# Reading a minibinder's interface with a Micrococcales helix-turn-helix protein

The binder covers a surface made of strands, loops rich in aromatic and acidic side chains, and one face of a helix. This surface belongs to a helix-turn-helix domain-containing protein from Micrococcales, of which the sequence shown may be a single domain.

Target: MTDSTITVTAKRWTHGWELHIGSEDVTQVGSLAHADQQIRDYLDTMDPDVDHSQWTINLVPDQGYEEISQARQARREAEAAEALAAQKIRHVVHTMRHSRGYSITDTAALLGISRARVSQLEKGTDDLVA

Starting minibinder, 90 residues: SLSYELEKRGKNIFVIVYLPNGEYVPALSYPDVEELQRKYGISEEEGLAIVRKFLIKVIKRELPGLSEEVVEEIADLIIELDRRILAAIQ

Predicted complex (target, then binder):
């Protein structure tokens, strides 16, 4: 389980980004690349009795958040589906090649992929999952 | 040879400190010293020291390569200007 999570809203302005920490606290960075550490330093200064190093900081923009969130979710879902498909095709290749004894050429024909792809799927994993 | 600019954002006035080469520290809001005093029962001097340490860390990160002396000068300038601005609007 993760420790505490805090959501910080980033608002663009003339000289960089305002980082809104909850409703009442604000700090700034020139680039969002510095935002994580800036927020932790701010929190450590405000609440020195709390160790914020393990907190999860969820940085979100103040504009277009819903659209960005939807796009990120769609991408995560697509990546998960692609990973699952890759896992399934690797399993099928293993089964055809080793359990059924099909050649690389016949395996490729059945799956509609290149012989190079069959070889890559068979040999490209560090660990064959049973 | 530091200079500065004031920028109004809503009701707040922010200080932007410029180096001679045109690089700048983005307006650095820091934890309110009076709130630190109320929350932890510390003096103004103790609260300012805490905030000063915060500013030094941030300036080093935003503008790497500055000498410690310049970093400290920038931090002190930000604090001084903020205090003057707060005094002026009361």
């Amino acid at each position: 389980m993760t420790d505490s999570t805090i959501t910080v809203t980033a608002k663009r302005w003339t000289h960089g980004w305002e980082l809104h920490i909850g409703s009442e606290d604000v700090t700034q960075v020139g680039s969002l690349a510095h935002a994580d550490q800036q927020i932790r330093d701010y929190l450590d200064t405000m609440d020195p009795d709390v160790d914020h190093s393990q907190w999860t900081i969820n940085l979100v923009p103040d504009q277009g958040y819903e659209e960005i969130s939807q796009a990120r979710q769609a991408r995560r879902e697509a990546e998960a589906a692609e990973a699952l498909a890759a896992q399934k095709i690797r399993h099928v290749v293993h089964t055809m090649r080793h359990s059924r004894g099909y050649s690389i050429t016949d395996t490729a024909a059945l799956l509609g992929i290149s012989r190079a792809r069959v070889s890559q799927l068979e040999k490209g994993t560090d660990d064959l999952v049973a | 040879s530091l200079s500065y600019e004031l920028e109004k954002r809503g009701k707040n006035i922010f200080v932007i400190v410029y180096l001679p080469n045109g690089e700048y520290v983005p307006a650095l809001s820091y934890p309110d010293v009076e709130e630190l005093q109320r929350k932890y029962g510390i003096s103004e001097e103790e609260g300012l020291a805490i905030v000063r340490k915060f500013l030094i860390k941030v300036i080093k990160r935003e503008l790497p390569g500055l000498s410690e002396e310049v970093v400290e000068e920038i931090a002190d300038l930000i604090i001084e200007l903020d205090r003057r601005i707060l005094a002026a609007i009361q």

All structures and binding outcomes here are computed, and none has been checked by experiment. Each variant is built on and compared with the template, meaning the leading design at that point.

## L to F at position 28

The binder's loop residue L28 forms a backbone hydrogen bond with target Q28. What does an aromatic ring do here?

Result: The variant is a poorer predicted binder. F28 only grazes target Q28, and neighboring binder S29 also loses its hydrogen bonds to that residue. The ring may disturb how the two backbones line up.

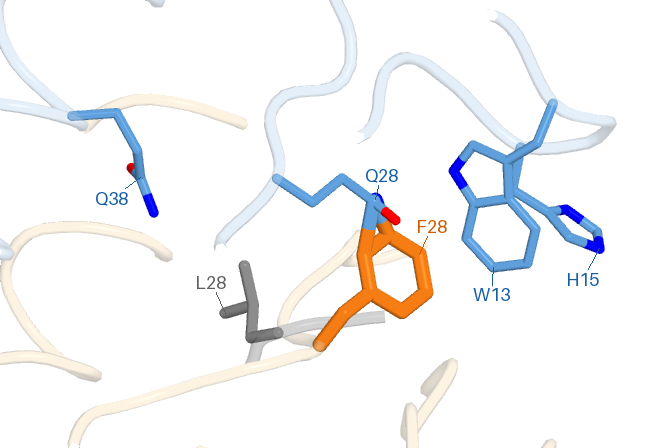
L to F at position 28 near target W13, H15, Q28 and Q38, with the old side chain gray, the new one orange and target residues blue. Each close-up shows one of several predicted models, with close polar atoms joined by dashes; a bond that most other predictions lack is treated as absent in the text.

## F to Y at position 54 and E to F at position 62

In the binder's second helix, F54 rests against target D41, Y42 and T45. E62 touches target V29 and hydrogen-bonds to H34 and the G30 backbone. How does this pair of replacements fare?

Result: Predicted binding is much weaker. Y54 keeps the packing and adds hydrogen bonds to target T27 and Q38, while F62 lies against Q28, V29 and G30 without the glutamate's bonds. Losing those is a plausible cost, but the replacements cannot be judged separately.

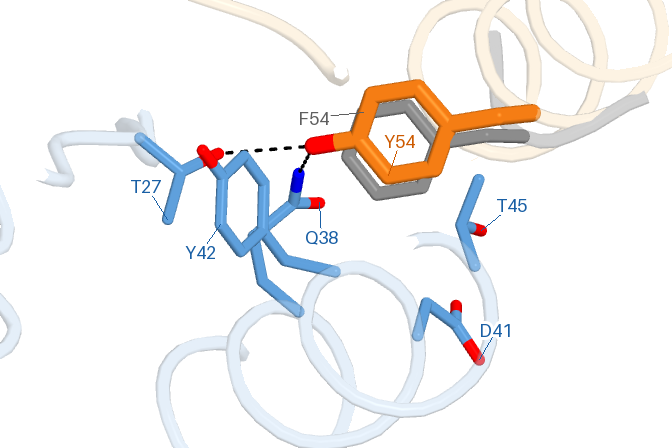
F to Y at position 54, with target T27, Q38, D41, Y42 and T45.

## P to A at position 26 and E to Q at position 44

Binder P26, in the third strand, touches target V29. E44, in the second helix, has no lasting contact. What follows from replacing both?

Result: The calculation favors the variant, which becomes the template. Neither new residue holds a steady contact in this model, but binder K11 gains a salt bridge to target E24, and N12 bonds to the V26 backbone. Removing proline may relax the strand, though Q44 could also contribute.

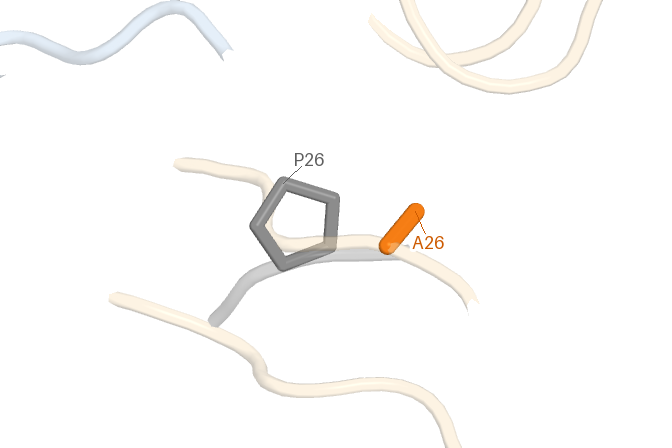
P to A at position 26, with the old binder laid onto the new pose and no target residue near enough to draw.

## K to F at position 57

Binder K57, in the second helix, lies against target D41. Can a ring take its place?

Result: The replacement is predicted to diminish binding. F57 still touches D41, but presumably suits an acidic neighbor less well than a positive lysine does.

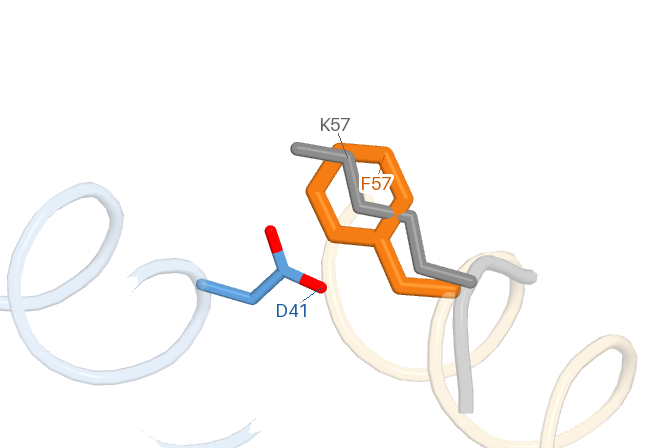
K to F at position 57, beside target D41.

## E to K at position 35

Binder E35, in the first helix, makes no consistent contact with the target. Does reversing its charge matter?

Result: This is a better predicted binder and the new template. K35 forms a salt bridge with target D25 and leans on M46. The binder also repositions, giving up its K11 bridge to target E24. A positive side chain likely complements this acidic patch.

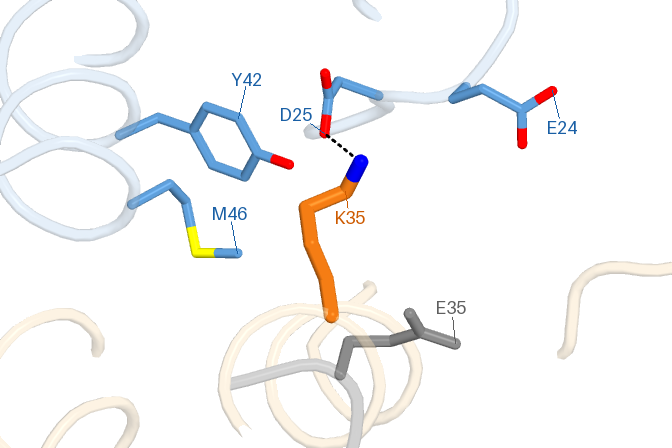
E to K at position 35, with target E24, D25, Y42 and M46.

## R to L at position 61

From the second helix, binder R61 touches target H34 and Q37, hydrogen-bonds to Q38 and forms a salt bridge with D41. What happens with leucine?

Result: The calculation strongly disfavors it. L61 still reaches H34, Q37 and Q38, but makes neither the hydrogen bond nor the salt bridge. Packing alone seems insufficient on this polar stretch of helix.

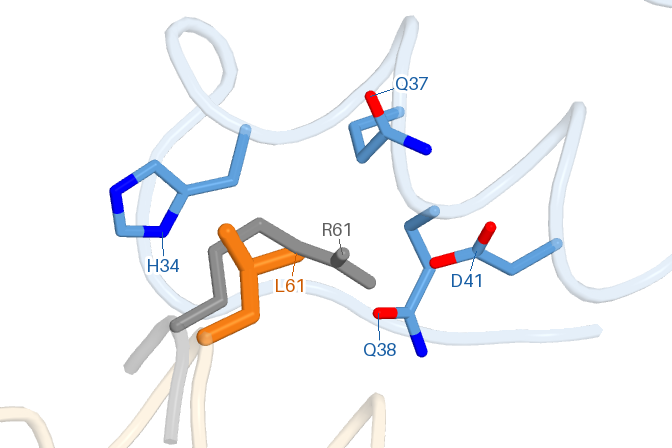
R to L at position 61, with target H34, Q37, Q38 and D41.

## I to T at position 16 and F to Q at position 54

Binder I16, in the second strand, touches target W13 and H15, while F54 covers D41, Y42 and T45. How do polar side chains serve at these sites?

Result: Predicted binding is weaker. T16 retains only H15. Q54 touches D41 and hydrogen-bonds to T45, but leaves Y42. Each replacement gives up contact with an aromatic target residue, so either could be responsible.

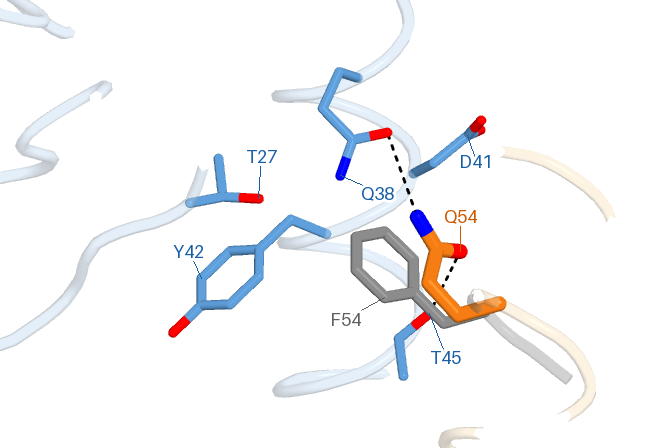
F to Q at position 54, with target T27, Q38, D41, Y42 and T45.

## V to I at position 58

Binder V58 sits in the second helix against target Q38. What does one more carbon do?

Result: Predicted binding is essentially unchanged, and the template keeps valine. I58 meets the same Q38, suggesting that the extra bulk fits but finds nothing new to touch.

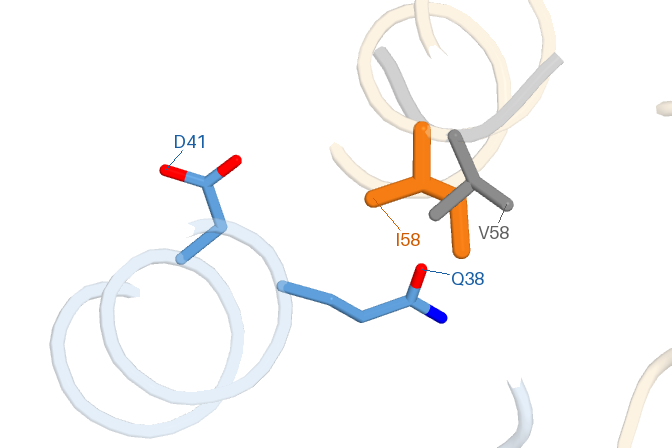
V to I at position 58, with target Q38 and D41.

## Y to V at position 24

Binder Y24, in the third strand, leans against target H15. How does a shorter, branched side chain compare?

Result: The variant is a far poorer predicted binder. V24 has no lasting target contact, and nearby binder A26 loses contacts it makes in this template with target W13 and Q28. The tyrosine may help seat the whole strand.

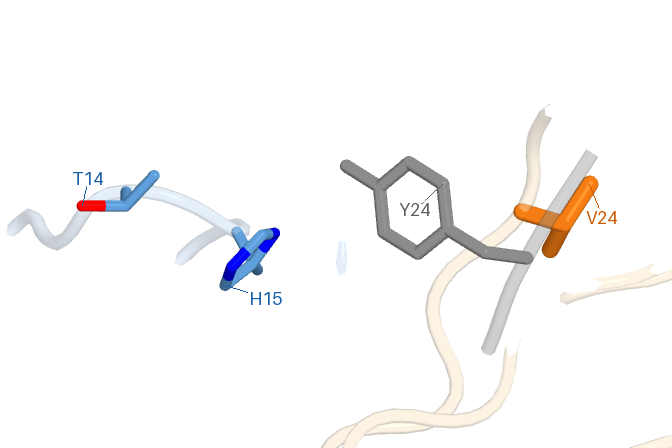
Y to V at position 24, with target T14 and H15.

## F to S at position 54

This time binder F54, the ring against target D41, Y42 and T45, is replaced alone. What is the effect of serine?

Result: Predicted binding drops sharply. S54 merely brushes T45, and no other contact changes are noted. This points to the ring's broad coverage of the target helix as a major support.

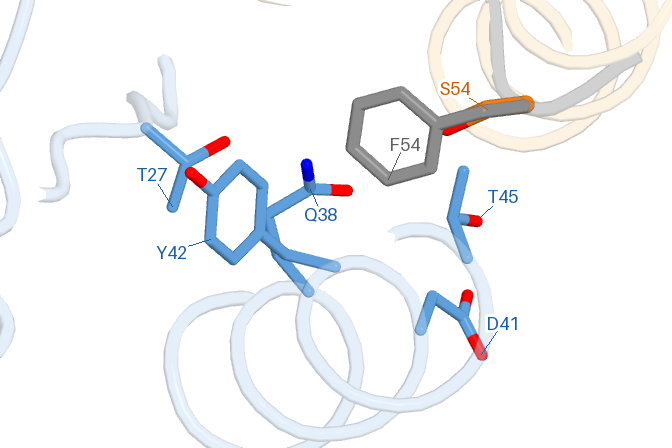
F to S at position 54, with target T27, Q38, D41, Y42 and T45.

## Y to P at position 24 and D to H at position 32

Binder Y24 touches target H15. The binder's loop residue D32 hydrogen-bonds to target Y42 and touches Y42 and M46. What do proline and histidine bring?

Result: The pair is disfavored by the calculation. P24 still touches H15, while H32 stays against Y42 and M46 and moves its hydrogen bond to the V26 backbone. Proline often fits strands poorly, but its effect is not isolated here.

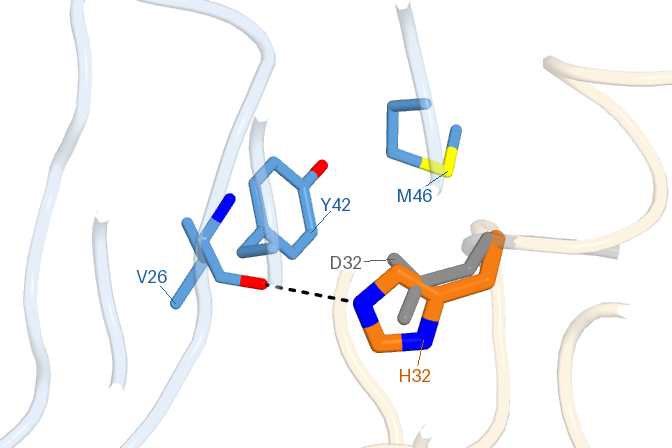
D to H at position 32, with target V26, Y42 and M46.

## R to E at position 9 and A to D at position 26

Binder R9, in the first strand, touches target W13 and forms a salt bridge with E18, though it also sits near the positive K11. Binder A26 touches target W13 and makes a backbone hydrogen bond to Q28. How are acidic replacements received?

Result: Together they are predicted to diminish binding greatly. Both still touch W13, but E9 now faces the like charge of E18, and D26 loses the backbone bond. Repulsion is a likely contributor, although the two changes are confounded.

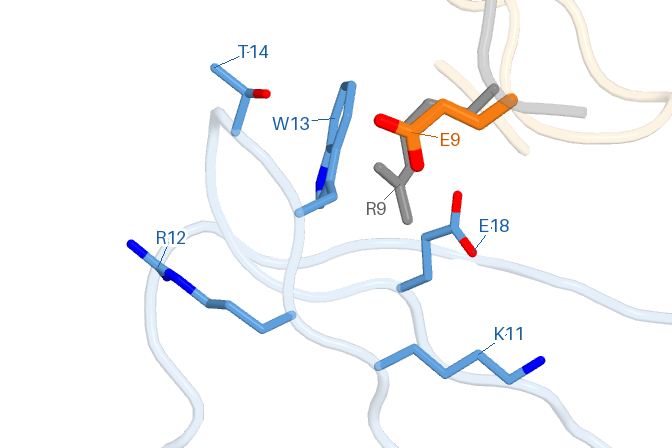
R to E at position 9, with target K11, R12, W13, T14 and E18.

## K to A at position 57

In this template, binder K57 only grazes target D41. What happens when it is trimmed to alanine?

Result: Predicted binding is weaker. A57 also just brushes D41, so local contacts explain little. Since phenylalanine is disfavored too, the lysine's charge may help even without a close salt bridge.

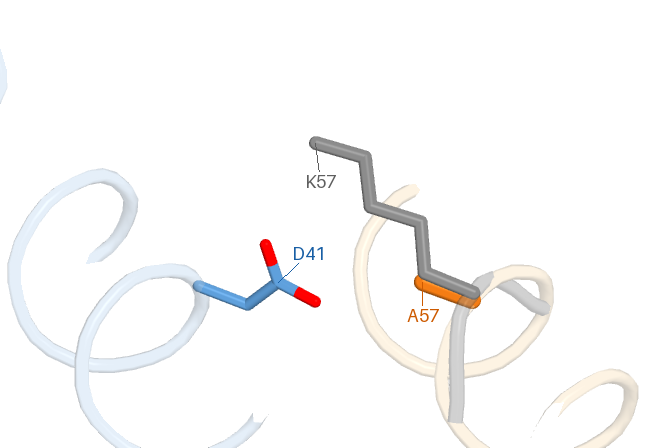
K to A at position 57, beside target D41.

## D to L at position 32

Binder D32 hydrogen-bonds to target Y42 and lies against Y42 and M46. How does a nonpolar side chain of similar size perform?

Result: The calculation rates the two about equally, and the template stays. L32 touches Y42 and T45 without the hydrogen bond. Nonpolar contact may make up the difference, as may a new salt bridge from binder K35 to target E24.

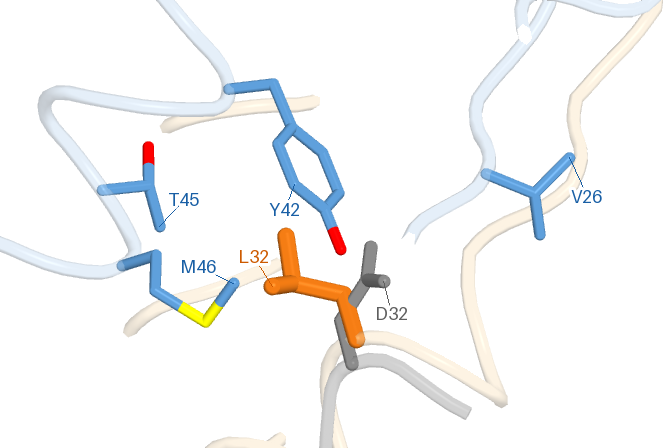
D to L at position 32, with target V26, Y42, T45 and M46.

## L to E at position 66

Binder L66 lies in a loop and has no regular contact with the target. What comes of placing a charge there?

Result: The replacement is predicted to boost binding and is carried forward. E66 stays off the target too. Elsewhere, binder E23 gains a hydrogen bond to target H15 and V25 settles against W13 and H15, while binder Y18 and Y24 lose H15. The effect appears indirect, and the contacts do not reveal its cause.

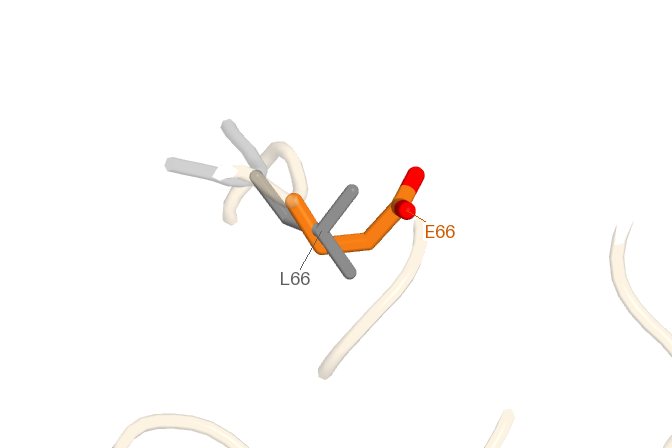
L to E at position 66, with no target residue near enough to draw.

## F to Y at position 14 and P to K at position 31

Binder F14, in the second strand, touches target W13, E18 and Q28. The binder's loop residue P31 nestles against target Y42, T45 and M46. What do an added hydroxyl and a lysine do?

Result: This variant is a poorer predicted binder. Y14 keeps its partners and adds a hydrogen bond to E18. K31 loses steady contact, and adjacent binder Y30 leaves target D25 and V26. The disturbed loop is the likelier cause, though neither replacement is tested alone.

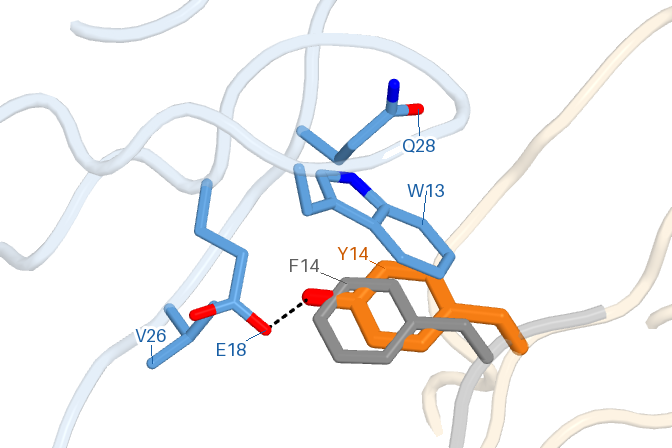
F to Y at position 14, with target W13, E18, V26 and Q28.

## Y to R at position 30 and F to N at position 54

The binder's loop residue Y30 rests against target D25 and V26, and F54 against D41, Y42 and T45. Can arginine and asparagine stand in for the rings?

Result: The variant is heavily disfavored by the calculation. R30 finds no stable partner, despite the acidic D25. N54 touches D41 and hydrogen-bonds to T45 but misses Y42, and binder P31 also comes off the target helix. The loss at position 54 echoes the serine variant, but position 30 may add to it.

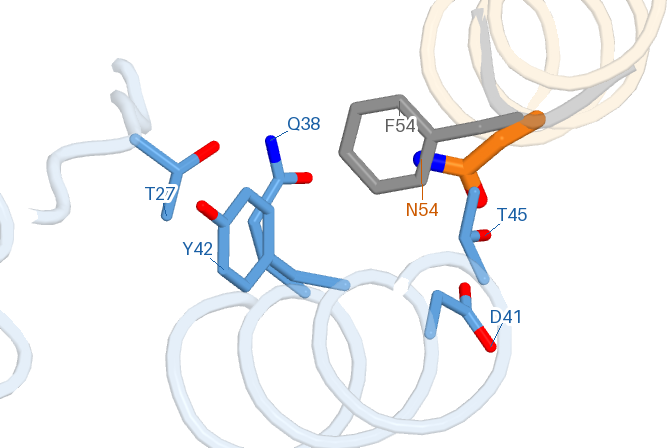
F to N at position 54, with target T27, Q38, D41, Y42 and T45.

## K to E at position 11

The binder's loop residue K11 now makes only glancing contact with target S23. What does the opposite charge do?

Result: Predicted binding is about the same, so lysine remains. E11 holds no steady contact, suggesting that this position is peripheral in the present pose.

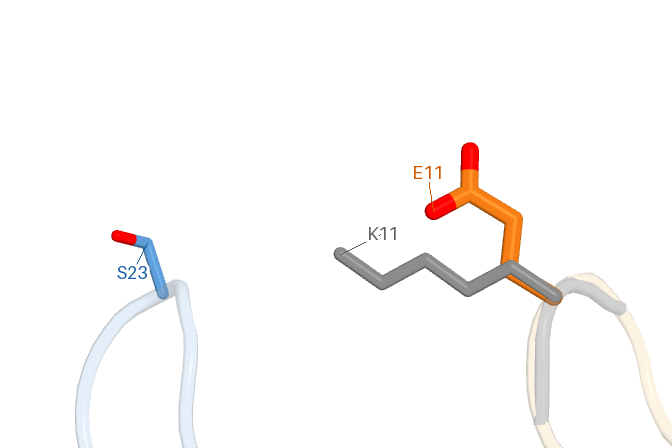
K to E at position 11, with target S23.

## What the predictions favor

The best design overall carries P to A at position 26, E to Q at position 44, E to K at position 35 and L to E at position 66. It is a far better predicted binder than the start, and its interface is modelled with confidence.

Final design: SLSYELEKRGKNIFVIVYLPNGEYVAALSYPDVEKLQRKYGISQEEGLAIVRKFLIKVIKRELPGESEEVVEEIADLIIELDRRILAAIQ

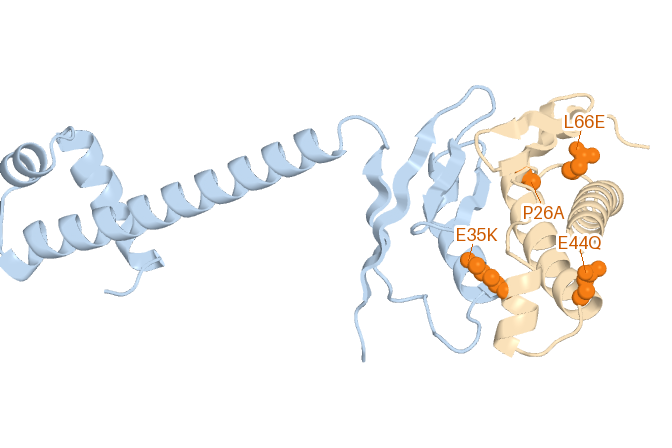
The whole final complex, with the target pale blue, the binder pale orange and side chains that differ from the start as orange spheres.

Along the target helix, the predictions favor phenylalanine at binder position 54, covering target D41, Y42 and T45, and arginine at 61, pairing with D41. Lysine is preferred at 57, and either valine or isoleucine suits 58. Lysine at binder position 35 complements target E24 and D25, just as binder K39 pairs with target D47.

Around target W13 and H15, the modelled interface uses nonpolar side chains at binder positions 14, 16 and 25, with binder R9 bridging to target E18. Binder Y24 and L28 are preferred over the alternatives tried, even though neither has a steady contact in the final model. Binder Y30, P31 and E62 also look worth keeping, although the evidence for them, as for I16 and R9, comes from paired replacements.

The calculations argue against small or polar side chains at binder position 54, against removing positive charge near target D41, and probably against an acid facing target E18. Above all, they discourage giving up established packing or salt bridges, since added hydrogen bonds repeatedly fail to make up for such losses.